Engineer: What surface of the target does this nanobody cover?

Analyst: One face of a helix and the neighboring strand of glutaredoxin 2 from Actinomycetes. The structures and binding effects here all come from computation, with nothing measured in an experiment.

Engineer: The target sequence is: MKATLGITLIGRQGCHLCEEAQNILAGVIARFAAENPLIEYVIDDVDVDSDLELRDKYSDEVPVLLINGQQVAFLKFDADRIYSRLGDFAKN

The starting nanobody, numbered sequentially rather than by an antibody scheme, is: QVQLVESGGGLVQPGGSLRLSCAASGSTISSALMGWYRQAPGKQRELVAHIISSGTTEYADSVKGRFTISRDNAKNTVYLQMNSLKPEDTAVYYCNEGPRFTGGGKRYRGREYFSWGQGTQVTVSS

The two are predicted to dock like this:
Amino acid sequence: MKATLGITLIGRQGCHLCEEAQNILAGVIARFAAENPLIEYVIDDVDVDSDLELRDKYSDEVPVLLINGQQVAFLKFDADRIYSRLGDFAKN
Amino acid sequence: QVQLVESGGGLVQPGGSLRLSCAASGSTISSALMGWYRQAPGKQRELVAHIISSGTTEYADSVKGRFTISRDNAKNTVYLQMNSLKPEDTAVYYCNEGPRFTGGGKRYRGREYFSWGQGTQVTVSS
């Protein structure tokens, strides 16, 4: 039985904080996946402006990171904290 | 289709140096997270170094001050300069392109978010 992590990054094109978060998240996922090879991932890169409900909920908070549907970070991302949270969700 | 080809490995004495190269095709590395990982026999693959599109680098504690990751965007190639090599650095070294986020509504699954080369052997031994 394989664990699957759902990772969702909600952002906006041209957003400086979103670009920074994209880079941080890419590095964290790459490191986590290399060190945890039995875990499978579904990664969604979501445009906050693609849906009115998304825009209403998240527009002022982007970038937003969800793991398995739970918000774990927004605006400024911390690589070590996100790595730790990936580990928490992978145990479940 | 992204292809990554590592080269530059070999046998070297402790204290020696090697420079690894990773030539990429099918992808433009200037906008990607690129990394070096290594795997010793019987161990899990571990991070050695990352370089992001802005040029910011990150290193594993065990290699800080000895290894340097760099890239040449014109040659679409990533390098790992390895100095002061120790027997514990013995491993197969892999180049990696990580997932790319653009905010454009794309979904990545399993193997789509990683591209790996075939690896190059580095052996540090007397």

How do they meet?

Analyst: The binder's CDR1, CDR2 and framework lie against the target helix, from Q22 to A34. CDR3 pairs backbone to backbone with target strand residues Y41, I43 and D45. Each variant is compared with the parent, the best design so far.

Engineer: Take F101Y with R107L, both in CDR3. F101 nestles among target L9, Q22, L25, A26, I29, I43 and D45, while R107 touches V42 and forms a salt bridge with D44.

Analyst: The variant underperforms in silico, and the model cannot place it reliably. A hydroxyl in a largely hydrophobic pocket or the loss of a charge could be responsible.

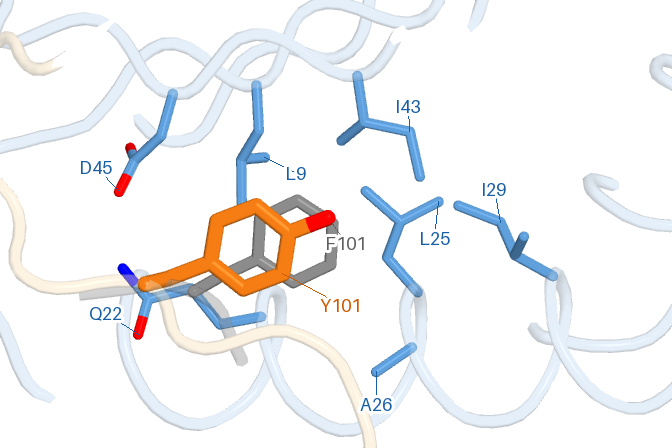
F101Y with target L9, L25, I29 and I43, showing the old side chain in gray, the new in orange and target residues in blue. The close-ups each come from a single predicted structure, whose polar contacts are dashed; the discussion ignores those that don't recur across predictions.

Engineer: What about L33Y with H50R? L33 in CDR1 touches target A26, and H50 in CDR2 touches G27.

Analyst: Predicted affinity is lower, with no dependable binding geometry. Such small target residues let the helix come close, so either larger side chain may crowd it.

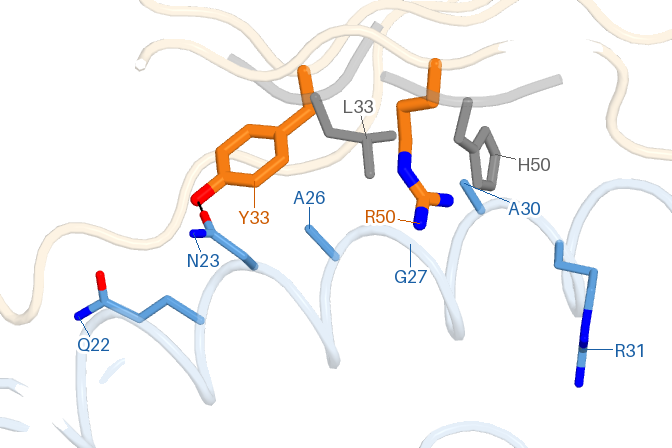
L33Y and H50R with target N23, A26 and G27.

Engineer: And P99I? This CDR3 proline rests against target A26 and I29.

Analyst: It outperforms the parent in silico and is carried forward. I99 contacts target I43, and binder R111 gains a contact with E40. Isoleucine probably suits the hydrophobic surface between helix and strand, and removing proline may also relax the loop.

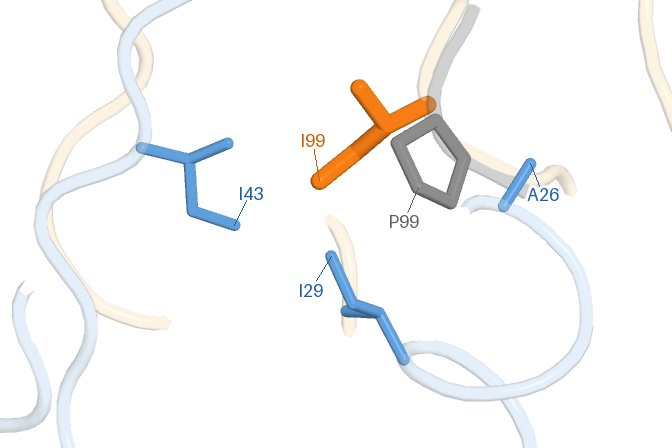
P99I with target A26, I29 and I43.

Engineer: K106 in CDR3 pairs with target D45 through the backbone. What does K106Y do?

Analyst: Predicted affinity is about level, so the parent stays. Tyrosine keeps the pairing and leans on D45. Binder T102 and R109 gain contacts, but R111 loses its hold on target A33, P37 and I39, perhaps cancelling any benefit.

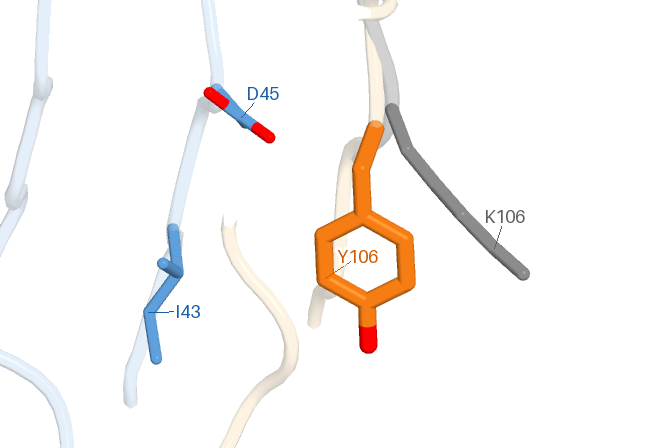
K106Y with target I43 and D45.

Engineer: How about Y108F in CDR3? Y108 lies against target I43 and pairs with its backbone.

Analyst: The two perform alike in silico, and the parent keeps tyrosine. Phenylalanine preserves both interactions, suggesting that the hydroxyl contributes little.

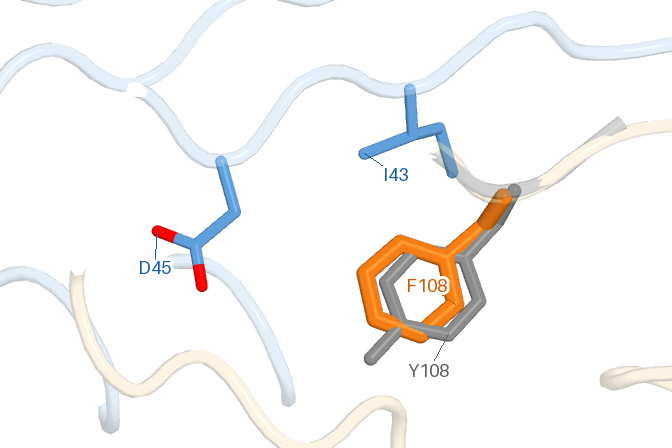
Y108F with target I43 and D45.

Engineer: Suppose I99, which touches target I43, is changed by I99M.

Analyst: By the model, that variant is far less likely to bind, and it has no trustworthy docked structure. Hydrophobicity alone seems insufficient: the long, flexible methionine may fit less well than a compact side chain.

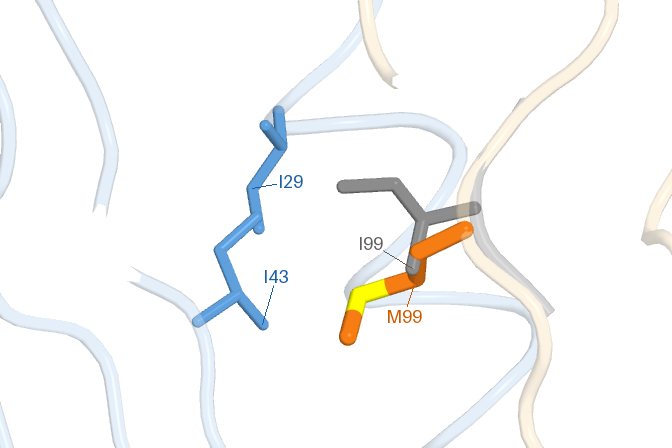
I99M with target I29 and I43.

Engineer: Consider I52F with G105T. I52 in CDR2 touches target N23, and G105 in CDR3 pairs with the D45 backbone.

Analyst: Predicted affinity is higher, and this becomes the parent. F52 still meets N23, while T105 hydrogen-bonds to the target's D47 backbone instead of pairing with D45. Binder Y37 loses its packing against A30. The broader ring or the new bond could help, but neither mutation is isolated.

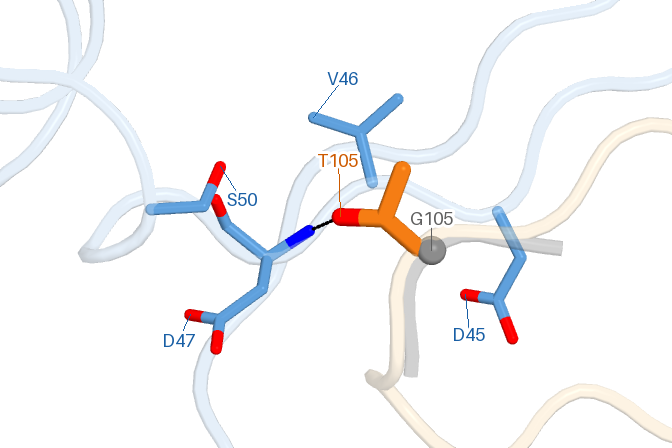
G105T with target D45, V46 and D47.

Engineer: What does L33V do, shortening the leucine that touches target A26?

Analyst: It leaves the design about as likely to bind, by the model, and is not kept. Valine touches A26 and N23, and binder S53 gains a hydrogen bond to N23. The helix apparently accepts a smaller neighbor.

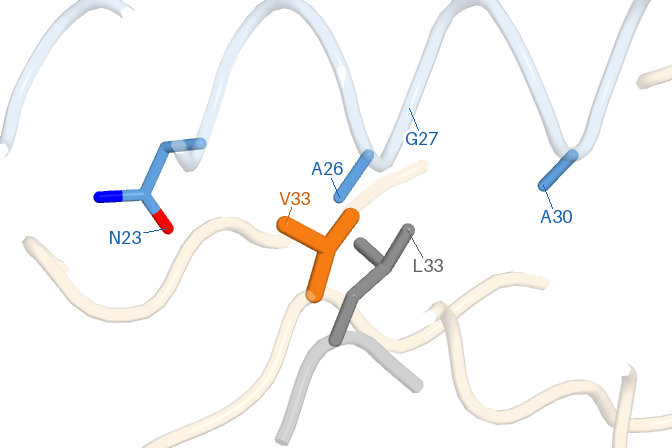
L33V with target N23, A26 and G27.

Engineer: And G110S, where CDR3 pairs with the backbone of target Y41?

Analyst: There is little change in predicted affinity, so glycine stays. Serine keeps the pairing, adds a hydrogen bond to Y41 and touches E40 and Y41. Binder R111 loses contacts with target A33, P37 and I39, which may offset those gains.

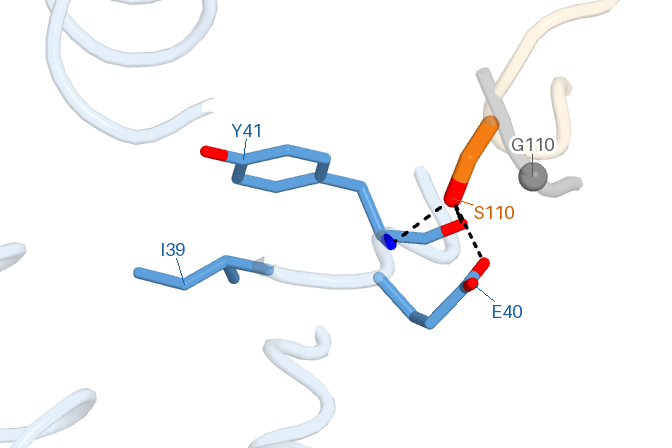
G110S with target I39, E40 and Y41.

Engineer: What about F101A, at the ring that sits among target L9, L25, I29 and I43?

Analyst: It underperforms badly in silico, and no convincing complex emerges. A methyl group would leave that pocket mostly empty, so the ring is probably a central anchor.

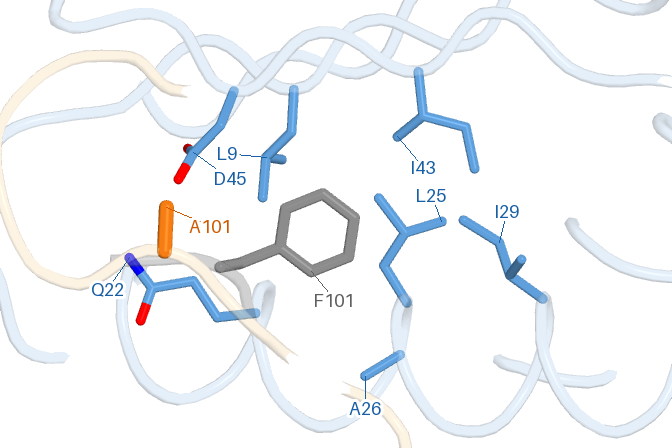
F101A laid onto the parent's pose, with target L9, L25, I29 and I43.

Engineer: Take H50N with R107L. H50 touches target G27, and R107 has its V42 contact and D44 salt bridge.

Analyst: Predicted affinity is much lower. N50 makes no consistent contact, L107 only grazes V42, and binder R111 loses contacts too. Weakening the hold on helix and strand together may explain it, though the blame cannot be divided.

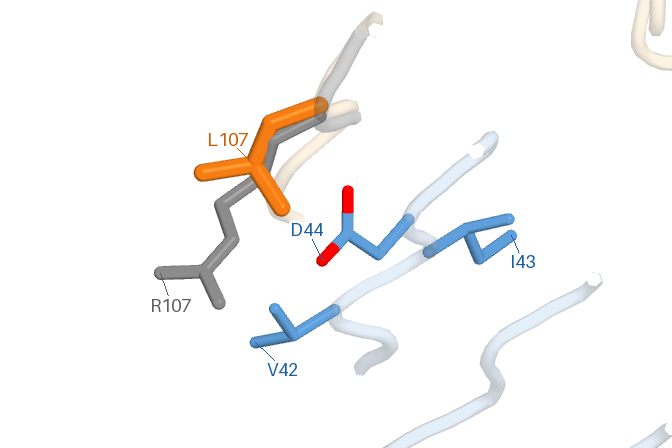
R107L with target V42, I43 and D44.

Engineer: And G104S with R107V? G104 in CDR3 just brushes target Q13 and D45, and R107 again starts against V42 and D44.

Analyst: This pair is much less likely to bind, by the model. V107 keeps only V42, and the binder shifts: S104 pairs with target D45, K106 with I43 and Y108 with Y41, while F101 leaves I29 and I43. The strand pairing slips by two residues, which probably unseats the anchor. Either mutation could cause that.

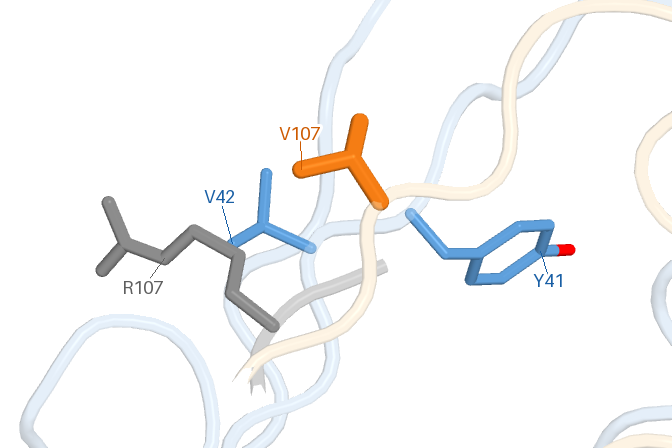
R107V with target Y41 and V42, the old binder laid onto the new pose.

Engineer: R111 in CDR3 hydrogen-bonds to the backbones of target A33 and I39 and touches P37 and E40. How does R111I fare?

Analyst: It matches the parent in silico and is not adopted. Isoleucine has no lasting contact, while binder Y37 and F114 gain packing against A30. The arginine's contacts therefore look dispensable, which weakens them as an explanation for earlier outcomes.

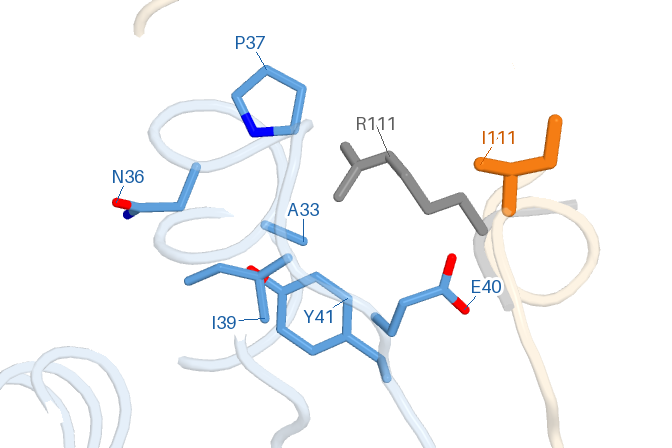
R111I with target A33, P37, I39 and E40.

Engineer: What about H50Y with F52T, which start against target G27 and N23 respectively?

Analyst: Predicted affinity hardly moves, and the parent stands. Both replacements keep those partners, though binder Y37 loses contact with target R31. CDR2 seems to allow some variety, unless the mutations compensate for each other.

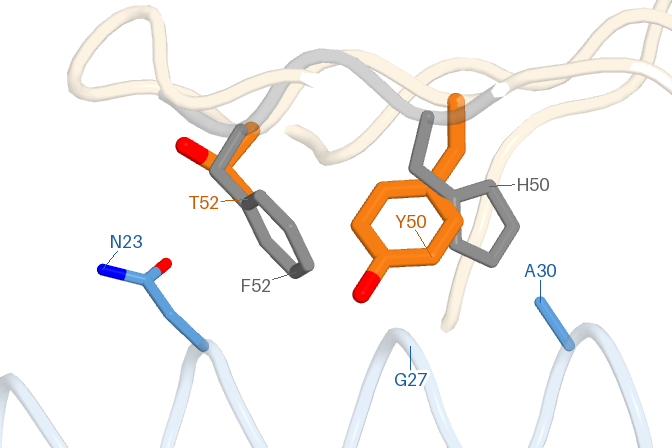
H50Y and F52T with target N23, G27 and A30.

Engineer: How about K106L, at the lysine paired with target D45 through the backbone?

Analyst: The model makes it more likely to bind, and it becomes the parent. Leucine keeps the pairing and lies against both I43 and D45, whereas tyrosine reaches only D45. Binder I99 gains contact with A26 and T102 a hydrogen bond to D45. Covering hydrophobic I43 plausibly helps, even though F101 loses I29 and R107 loses V42 and its D44 salt bridge.

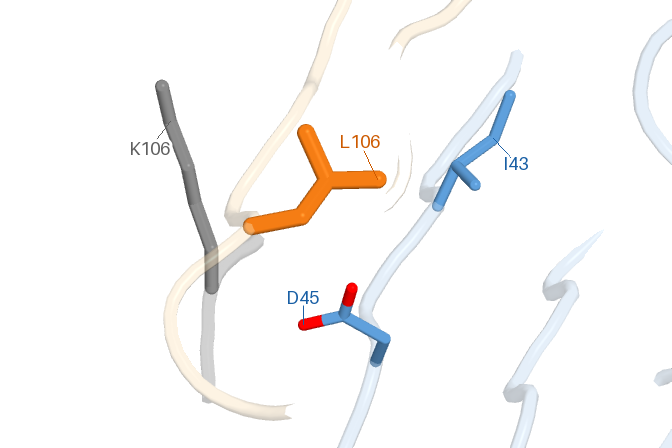
K106L with target I43 and D45.

Engineer: And R109V, at a CDR3 arginine touching target V42?

Analyst: It underperforms in silico. Valine still touches V42, but binder I99 loses A26, L106 loses I43 and R107 loses a hydrogen bond to the D45 backbone. The cost may come from a disturbance along the loop.

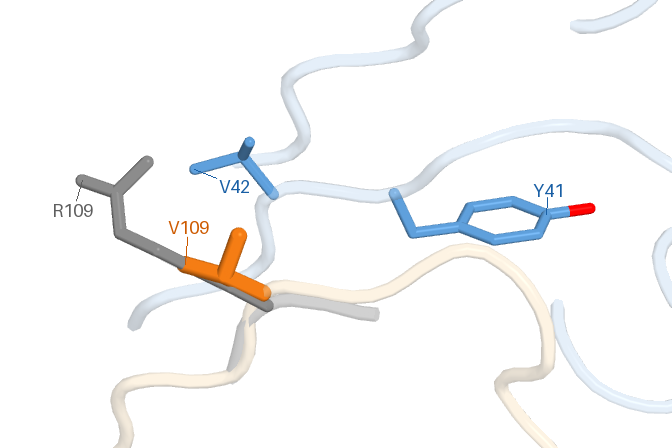
R109V with target Y41 and V42.

Engineer: What does L33I do to the leucine facing target A26?

Analyst: Predicted affinity falls sharply. Isoleucine still touches A26, so the contacts do not explain it. Nor does branching near the backbone alone, since valine is tolerated in an earlier parent.

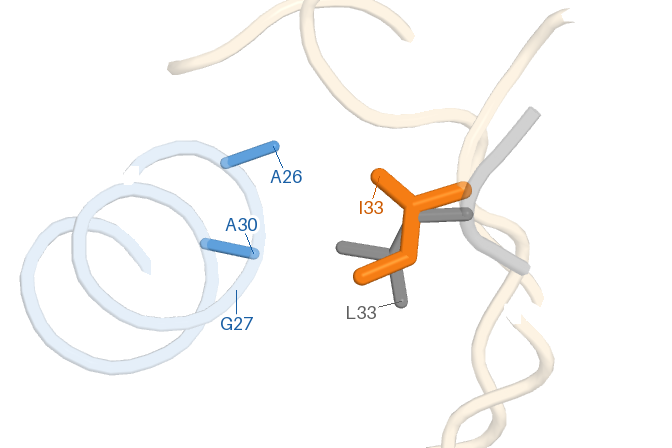
L33I with target A26, G27 and A30.

Engineer: Consider T105Q with R107K. In this parent, T105's backbone hydrogen-bonds to target D45, and R107 touches D44 and bonds to the D45 backbone.

Analyst: The variant is on a par in silico, so neither is kept. Q105 retains the bond, which needs no particular side chain. K107 only skims I43 and D44 but preserves the positive charge, which may be enough beside this acidic stretch.

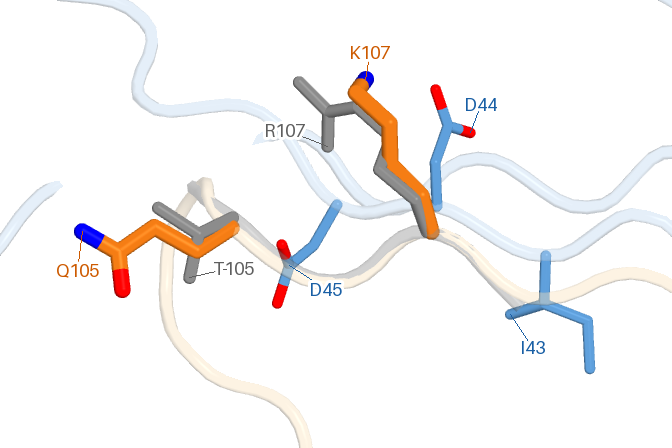
R107K and T105Q with target I43, D44 and D45.

Engineer: And G104D? The glycine's backbone now hydrogen-bonds to target D45.

Analyst: By the model, it is far less likely to bind. Aspartate makes only glancing contact with I43 and D45. Binder T102 loses a bond to D45, and I99 leaves A26 and I43. Charge repulsion is plausible, but serine here also belongs to a much poorer variant, so the turn may need glycine's flexibility.

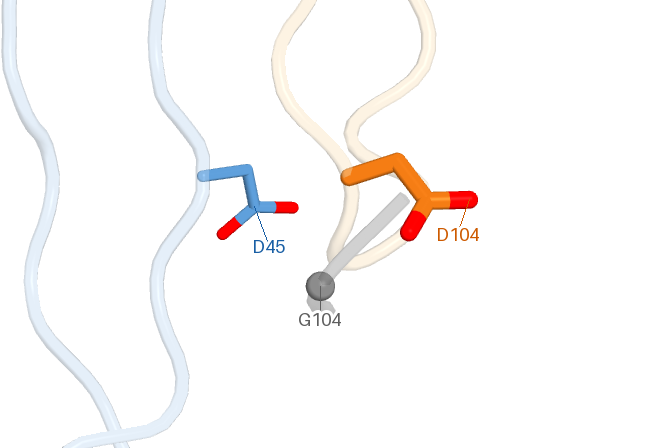
G104D with target D45, the old binder laid onto the new pose.

Engineer: Which design is best overall?

Analyst: The one carrying I52F, P99I, G105T and K106L. Its predicted affinity is far higher than the starting design's, and its interface is modelled with confidence.

Its sequence is: QVQLVESGGGLVQPGGSLRLSCAASGSTISSALMGWYRQAPGKQRELVAHIFSSGTTEYADSVKGRFTISRDNAKNTVYLQMNSLKPEDTAVYYCNEGIRFTGGTLRYRGREYFSWGQGTQVTVSS

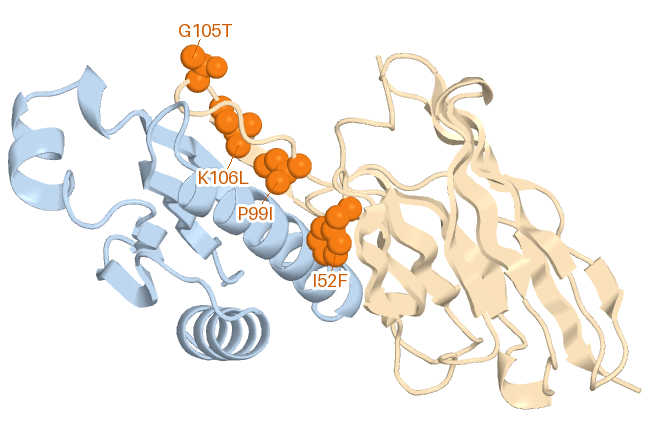
The final complex, with the target in pale blue, the binder in pale orange and side chains that differ from the start as orange spheres.

Engineer: So what does this target want from a binder?

Analyst: The predictions favor hydrophobic packing between helix and strand, held in place by backbone pairing. On the binder, that means phenylalanine at 101 against target L9, L25 and A26, isoleucine at 99 and leucine at 106 against I43, and an aromatic ring at 108. Binder residues 102 to 107 gather hydrogen bonds around target D45, with glycine preferred at 104, while 108 and 110 continue the pairing along the strand.

Against the helix, they favor leucine or valine at binder 33 and a ring at 50, supported by framework Y37, L47 and W116. F52 and T105 are favored as a pair. Arginine beats valine at 109, and a positive charge at 107 is the cautious choice, although the salt bridge itself appears optional. Position 111 is more forgiving.

The predictions disfavor emptying the pocket at 101, methionine at 99, isoleucine at 33, aspartate at 104, and enlarging 33 and 50 together. An extra contact is not enough by itself, and changes that disturb the fit of CDR3 along the strand are best avoided.